Shaping an antibody interface on a DUF4276 family protein

A proline, followed directly by a second, marks a loop in the site considered here, on a DUF4276 family protein from Pseudomonadota. The binder is an antibody Fv with heavy (HC) and light (LC) chains, each numbered sequentially. All structures and binding outcomes are computed rather than measured.

Target sequence: MIRLGISVEGATEREFVTRVLAPVLAQNQVFASPIDMRGRVSLERIDKELSKLMAMFDHVTTFYDFYGFHKRPPGDVYALEDAINGLVPEDKRHRFTPYVQQYEFEALVLAVPGHA

Starting binder: VH: DVQLQESGPSLVKPSQTLSLTCSVTGDSISKGYWSWIRKFPGNRLEYMGYVKNDRDTYYNPSLKSRISITRDTSKNQYYLDLNSVTTEDTATYYCANGNLQYWGQGTLVTVSA VL: DIVLTQSPATLSVTPGNSVSLSCRASQSVFGYLHWYQQKSHESPRLLIKYVRSRNSGIPSRFRGRGRGTRFRLSINSVETEDFGMYFCQQSYDDQYTFGGGTKLEIK

Residues labelled HC or LC belong to the binder, and all others to the target. At the start, LC F30 lies against L43, E44, D47 and L87, LC Y32 against L43, P73, L80 and A83, and LC Y50 against A79, D82 and A83. Framework residues LC R63 and LC R67 form salt bridges with E90 and D47, respectively. Each trial modifies the working design, the best one so far.

Predicted binding with LC R52W and LC Y92N improves. In CDR-L2, the arginine hydrogen-bonds to the backbone of G86 and V88 and rests on P89 and E90. Tryptophan keeps the V88 bond and covers N85, G86, E90 and R93, plausibly because a flat ring fits well over a glycine. In CDR-L3, the asparagine only grazes L43 and P73, where tyrosine packed. The swaps share the credit, and both enter the working design.

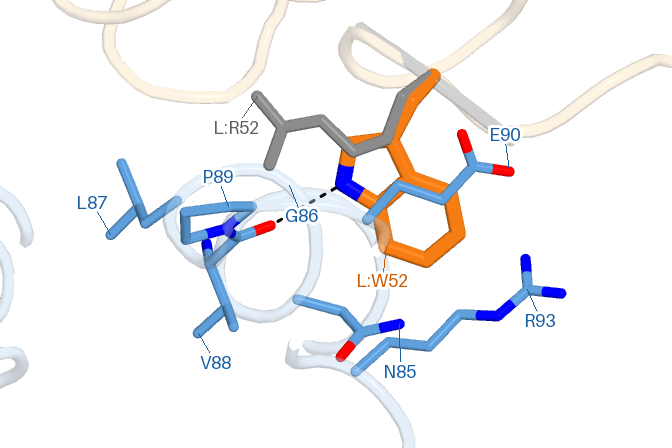
LC R52W beside target N85 through E90 and R93, with the old side chain gray, the new one orange and target residues blue. Here and below, any dashes link polar atoms that lie close in one sampled model; a bond that most other predictions lack is treated as absent in the text.

The pair LC Y32W and LC V51N is predicted to be strongly unfavorable for binding. The CDR-L1 tyrosine sits on L43, P73 and A83, and the CDR-L2 valine on G86. The variant has no reliable pose, so its contacts are unknown. Extra bulk at the first position or polarity at the second may be responsible, and neither swap is kept.

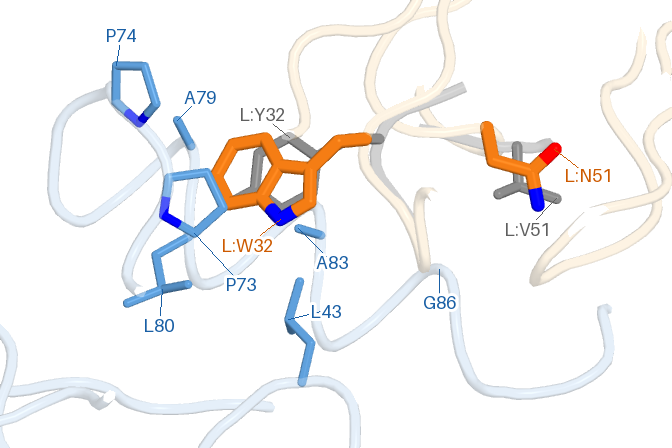
LC Y32W and LC V51N near target L43, P73, A83 and G86.

Carrying LC G31W and LC W52F, the binder falls far short of the working design in predicted binding. LC G31, in CDR-L1, just brushes A83 and L87, where a tryptophan may lack room. Phenylalanine at LC 52 has no side-chain donor to offer the V88 backbone. No dependable complex emerges to test either explanation, and both swaps are dropped.

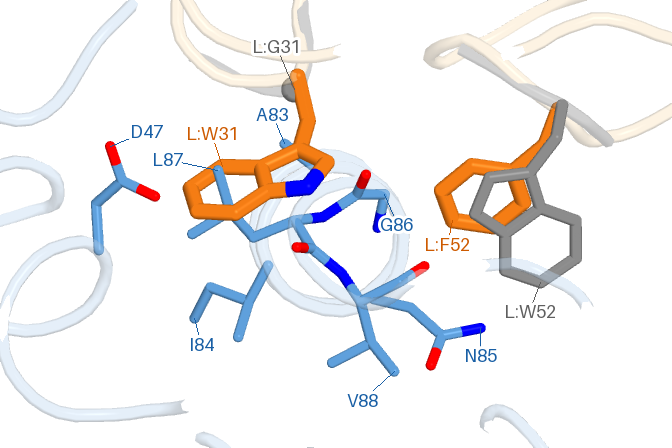
LC W52F and LC G31W, overlaid on the earlier pose, near target A83 through V88.

With LC F30H, LC Y50N and LC R54K, the binder is computed to do far worse than the working design. Two aromatics give way to smaller, more polar residues, one against L43, E44 and D47 and the other against A79, D82 and A83. LC R54 has only marginal contact with E90. Lost nonpolar packing is a reasonable guess, though the new pose is uncertain. The working design stands.

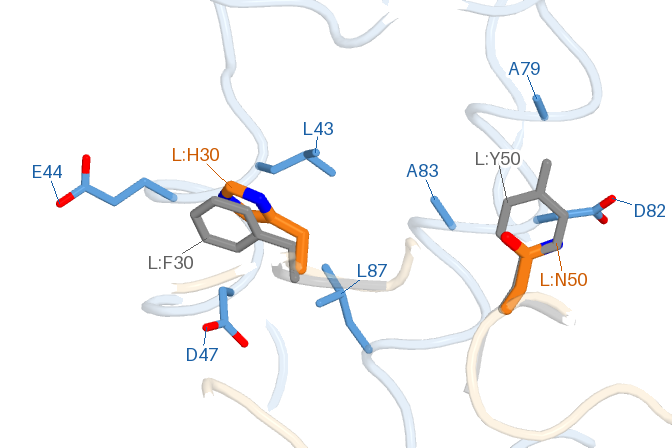
LC F30H and LC Y50N, overlaid on the earlier pose, near target L43, E44, D47, A79, D82 and A83.

HC N99S and LC L33F together give a binder expected to be tighter than the working design. Neither position, in CDR-H3 and CDR-L1 respectively, touches the target steadily before or after. The neighboring LC Y32 regains contact with L80, however, which suggests an indirect adjustment of its loop. Both swaps are carried forward.

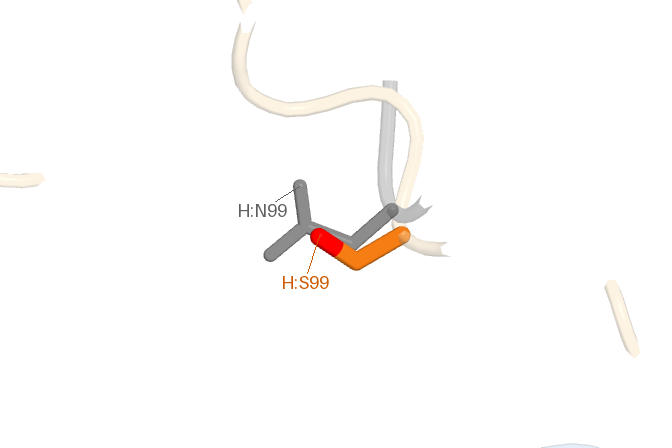
HC N99S, with no target residue close enough to draw.

HC Y33K with LC Y50I sends predicted binding sharply down. The CDR-H1 tyrosine only skims G75, whereas LC Y50 covers A79, D82 and A83. Isoleucine is nonpolar but branched, and may be a poor substitute for a flat ring on this helix. The variant cannot be placed with confidence, the lysine may also contribute, and both swaps are discarded.

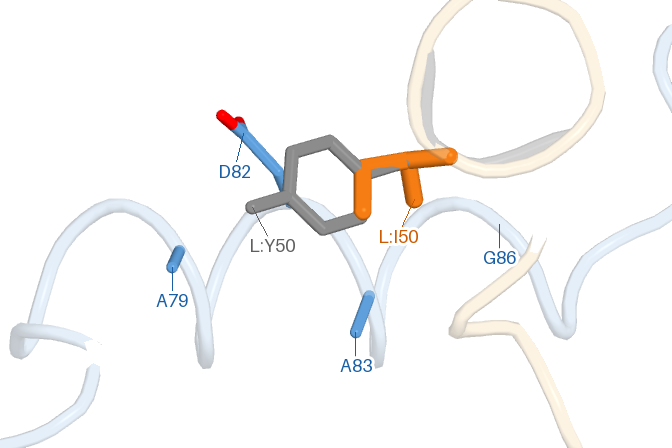
LC Y50I, overlaid on the earlier pose, near target A79, D82, A83 and G86.

Modelled binding with LC Y32N and LC Y96W worsens greatly. Of the tyrosine's partners, L43, P73, L80 and A83, asparagine retains only P73. In CDR-L3, tryptophan turns a glancing contact with P74 into packing. Uncovering the nonpolar patch probably outweighs that gain, and the working design is unchanged.

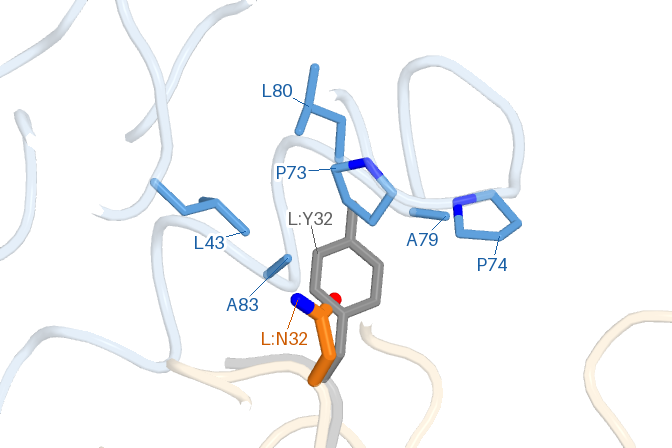
LC Y32N near target L43, P73, L80 and A83.

Combining LC Y50H and LC D93L is highly unfavorable for predicted binding. Histidine still meets D82 and A83 but loses A79, and LC Y32 loses L80. The CDR-L3 leucine only brushes P73 and P74, adding little to the aspartate's faint contact with P74. The smaller, more polar ring at LC 50 seems the likelier cause. Neither swap is retained.

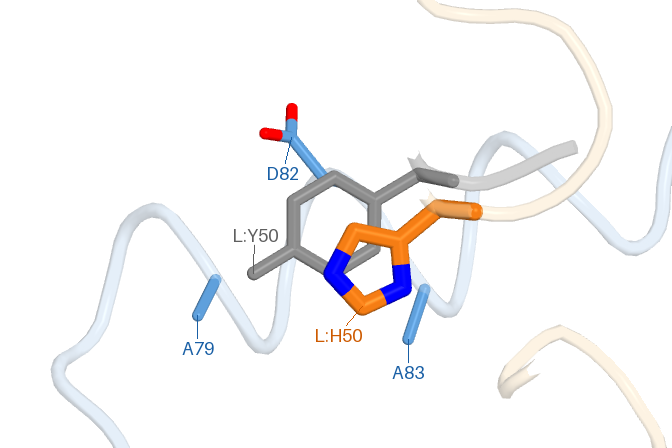
LC Y50H near target A79, D82 and A83.

A binder carrying HC R55D, LC S53T and LC Y96F outperforms the working design in predicted binding. The first two positions, in CDR-H2 and CDR-L2, have no stable target contact in either form. Phenylalanine at LC 96 packs against P74, which tyrosine hardly reached, and HC Y33 now joins it there. Aromatic rings suit proline's nonpolar face, a possible source of the gain, although no swap is isolated. All three join the working design.

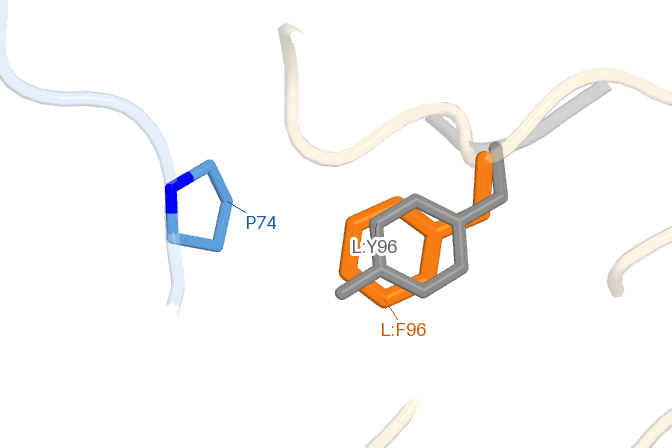
LC Y96F beside target P74.

With LC F30R, LC Y32L and LC F96M, the binder is predicted to perform far below the working design. Arginine keeps L43 and makes a salt bridge with E44 but gives up D47 and L87. Leucine holds L43 and P73 without reaching L80 or A83. Methionine leaves P74, and LC W52 loses E90. One new charge pair apparently cannot repay so much lost packing, and the swaps are set aside.

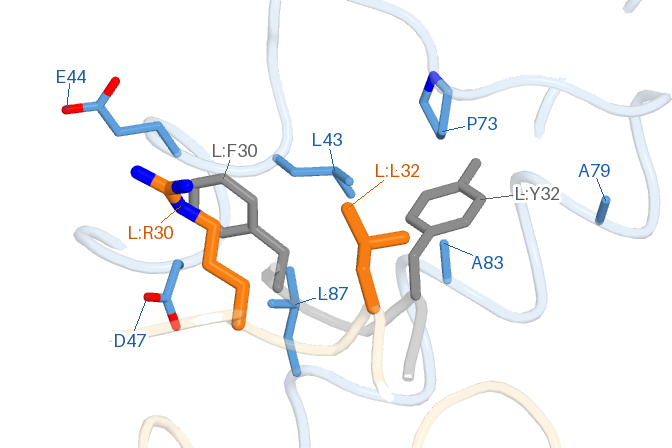
LC Y32L and LC F30R near target L43, E44, D47, P73, A83 and L87.

LC F30I and LC D94Y yield what is expected to be a much looser binder. Isoleucine replaces the ring spanning L43, E44, D47 and L87, while tyrosine adds bulk where the CDR-L3 aspartate only grazes P74. Without a trustworthy pose, the loss cannot be traced to either swap, and neither is adopted.

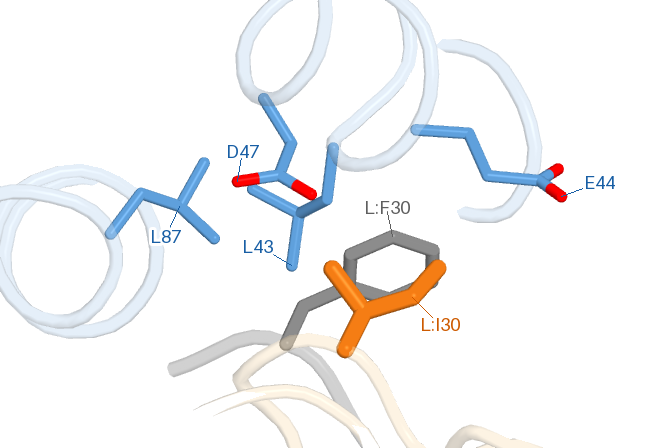
LC F30I near target L43, E44, D47 and L87.

LC G31P, LC Y32N and LC Y50D bring computed binding steeply down. Proline constrains the backbone beside A83 and L87, asparagine removes the ring over L43, P73, L80 and A83, and aspartate puts a negative charge near D82. Any of these could be costly, and no credible pose separates them. The working design remains.

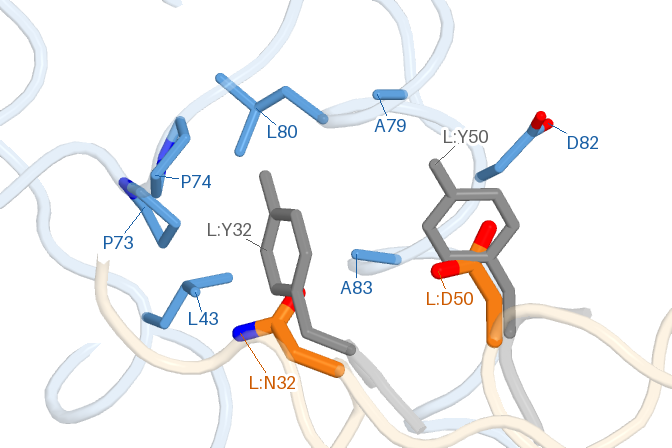
LC Y32N and LC Y50D, overlaid on the earlier pose, near target L43, P73, A79, L80, D82 and A83.

Predicted binding with LC F30Y, LC Y50F and LC S91T holds about level. Both aromatics keep all their partners, and the CDR-L3 threonine skims P73 and P74 as serine did. Set beside the earlier replacements at LC 30 and LC 50, this suggests that the six-membered ring matters more than the hydroxyl. With no clear gain, the swaps are not kept.

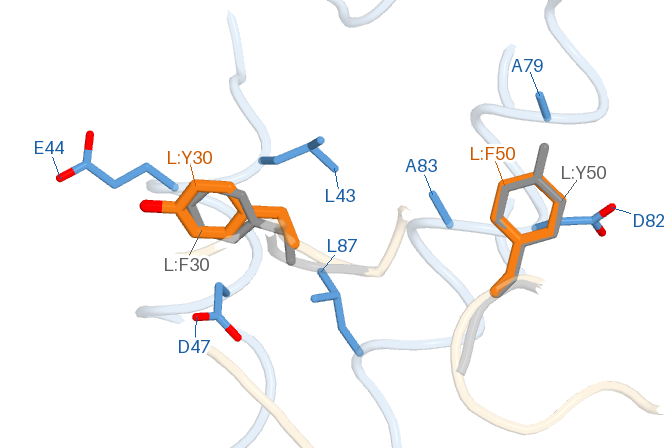
LC F30Y and LC Y50F near target L43, E44, D47, L87, A79, D82 and A83.

The combination of HC I29V, LC N92F and LC D94E is roughly neutral for predicted binding. HC 29, in CDR-H1, has no steady target contact either way. Phenylalanine packs on L43 and P73, and glutamate on P74, where their predecessors made only light contact. The added contacts bring no evident benefit, so the working design stays.

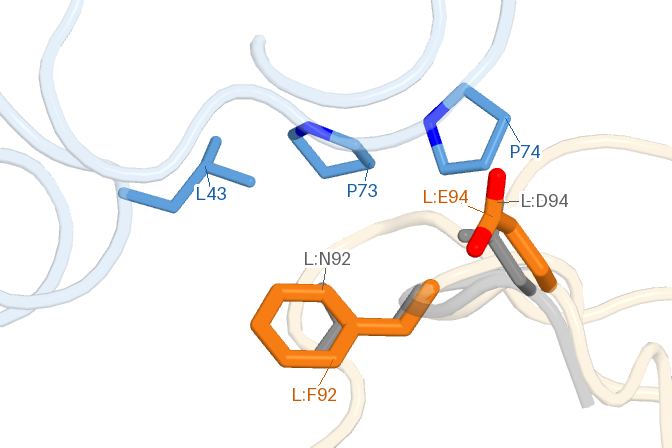
LC N92F and LC D94E near target L43, P73 and P74.

Carrying LC W52F, LC N92F and LC D94W, the binder trails the working design badly in modelled binding. Phenylalanine at LC 52 keeps N85, G86 and R93 but loses E90 and the V88 hydrogen bond. LC F92 again meets L43 and P73, and LC W94 packs on P74 while HC Y33 loses that contact. Since LC N92F was tolerated in the previous trial, the lost bond or crowding at P74 is more suspect. These swaps are rejected.

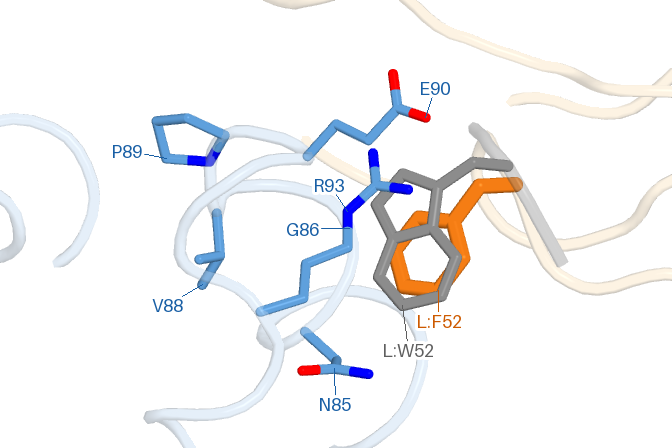
LC W52F near target N85, G86, V88, E90 and R93.

The best design overall carries HC R55D and N99S with LC L33F, R52W, S53T, Y92N and Y96F. It is predicted to bind far better than the start, with a confidently modelled interface.

Final binder: VH: DVQLQESGPSLVKPSQTLSLTCSVTGDSISKGYWSWIRKFPGNRLEYMGYVKNDDDTYYNPSLKSRISITRDTSKNQYYLDLNSVTTEDTATYYCANGSLQYWGQGTLVTVSA VL: DIVLTQSPATLSVTPGNSVSLSCRASQSVFGYFHWYQQKSHESPRLLIKYVWTRNSGIPSRFRGRGRGTRFRLSINSVETEDFGMYFCQQSNDDQFTFGGGTKLEIK

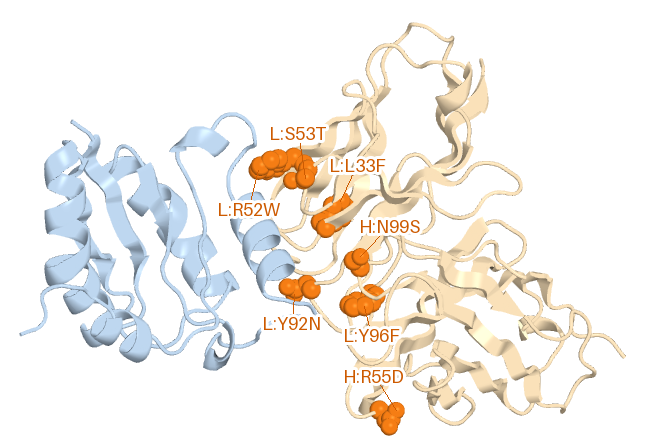
The final complex, with the target pale blue, the binder pale orange and side chains that differ from the start as orange spheres.

The predictions favor an interface carried by light-chain aromatics, with the caveat that every trial combines swaps. They favor phenylalanine or tyrosine at LC 30, over L43, E44, D47 and L87, and at LC 50, over A79, D82 and A83. At LC 32 they favor tyrosine, spanning L43, P73, L80 and A83. At LC 52 they favor tryptophan, which both covers G86 and bonds to the V88 backbone. LC F96 and HC Y33 meet P74, LC V51 rests on G86, and the untested LC R63 and LC R67 supply salt bridges to E90 and D47. LC 92 appears more permissive.

The predictions weigh against aliphatic, charged or small polar residues at LC 30, 32 and 50. Tryptophan at LC 32, phenylalanine at LC 52, replacements for LC G31 and large aromatics at LC 94 also appear only in designs predicted to bind much worse.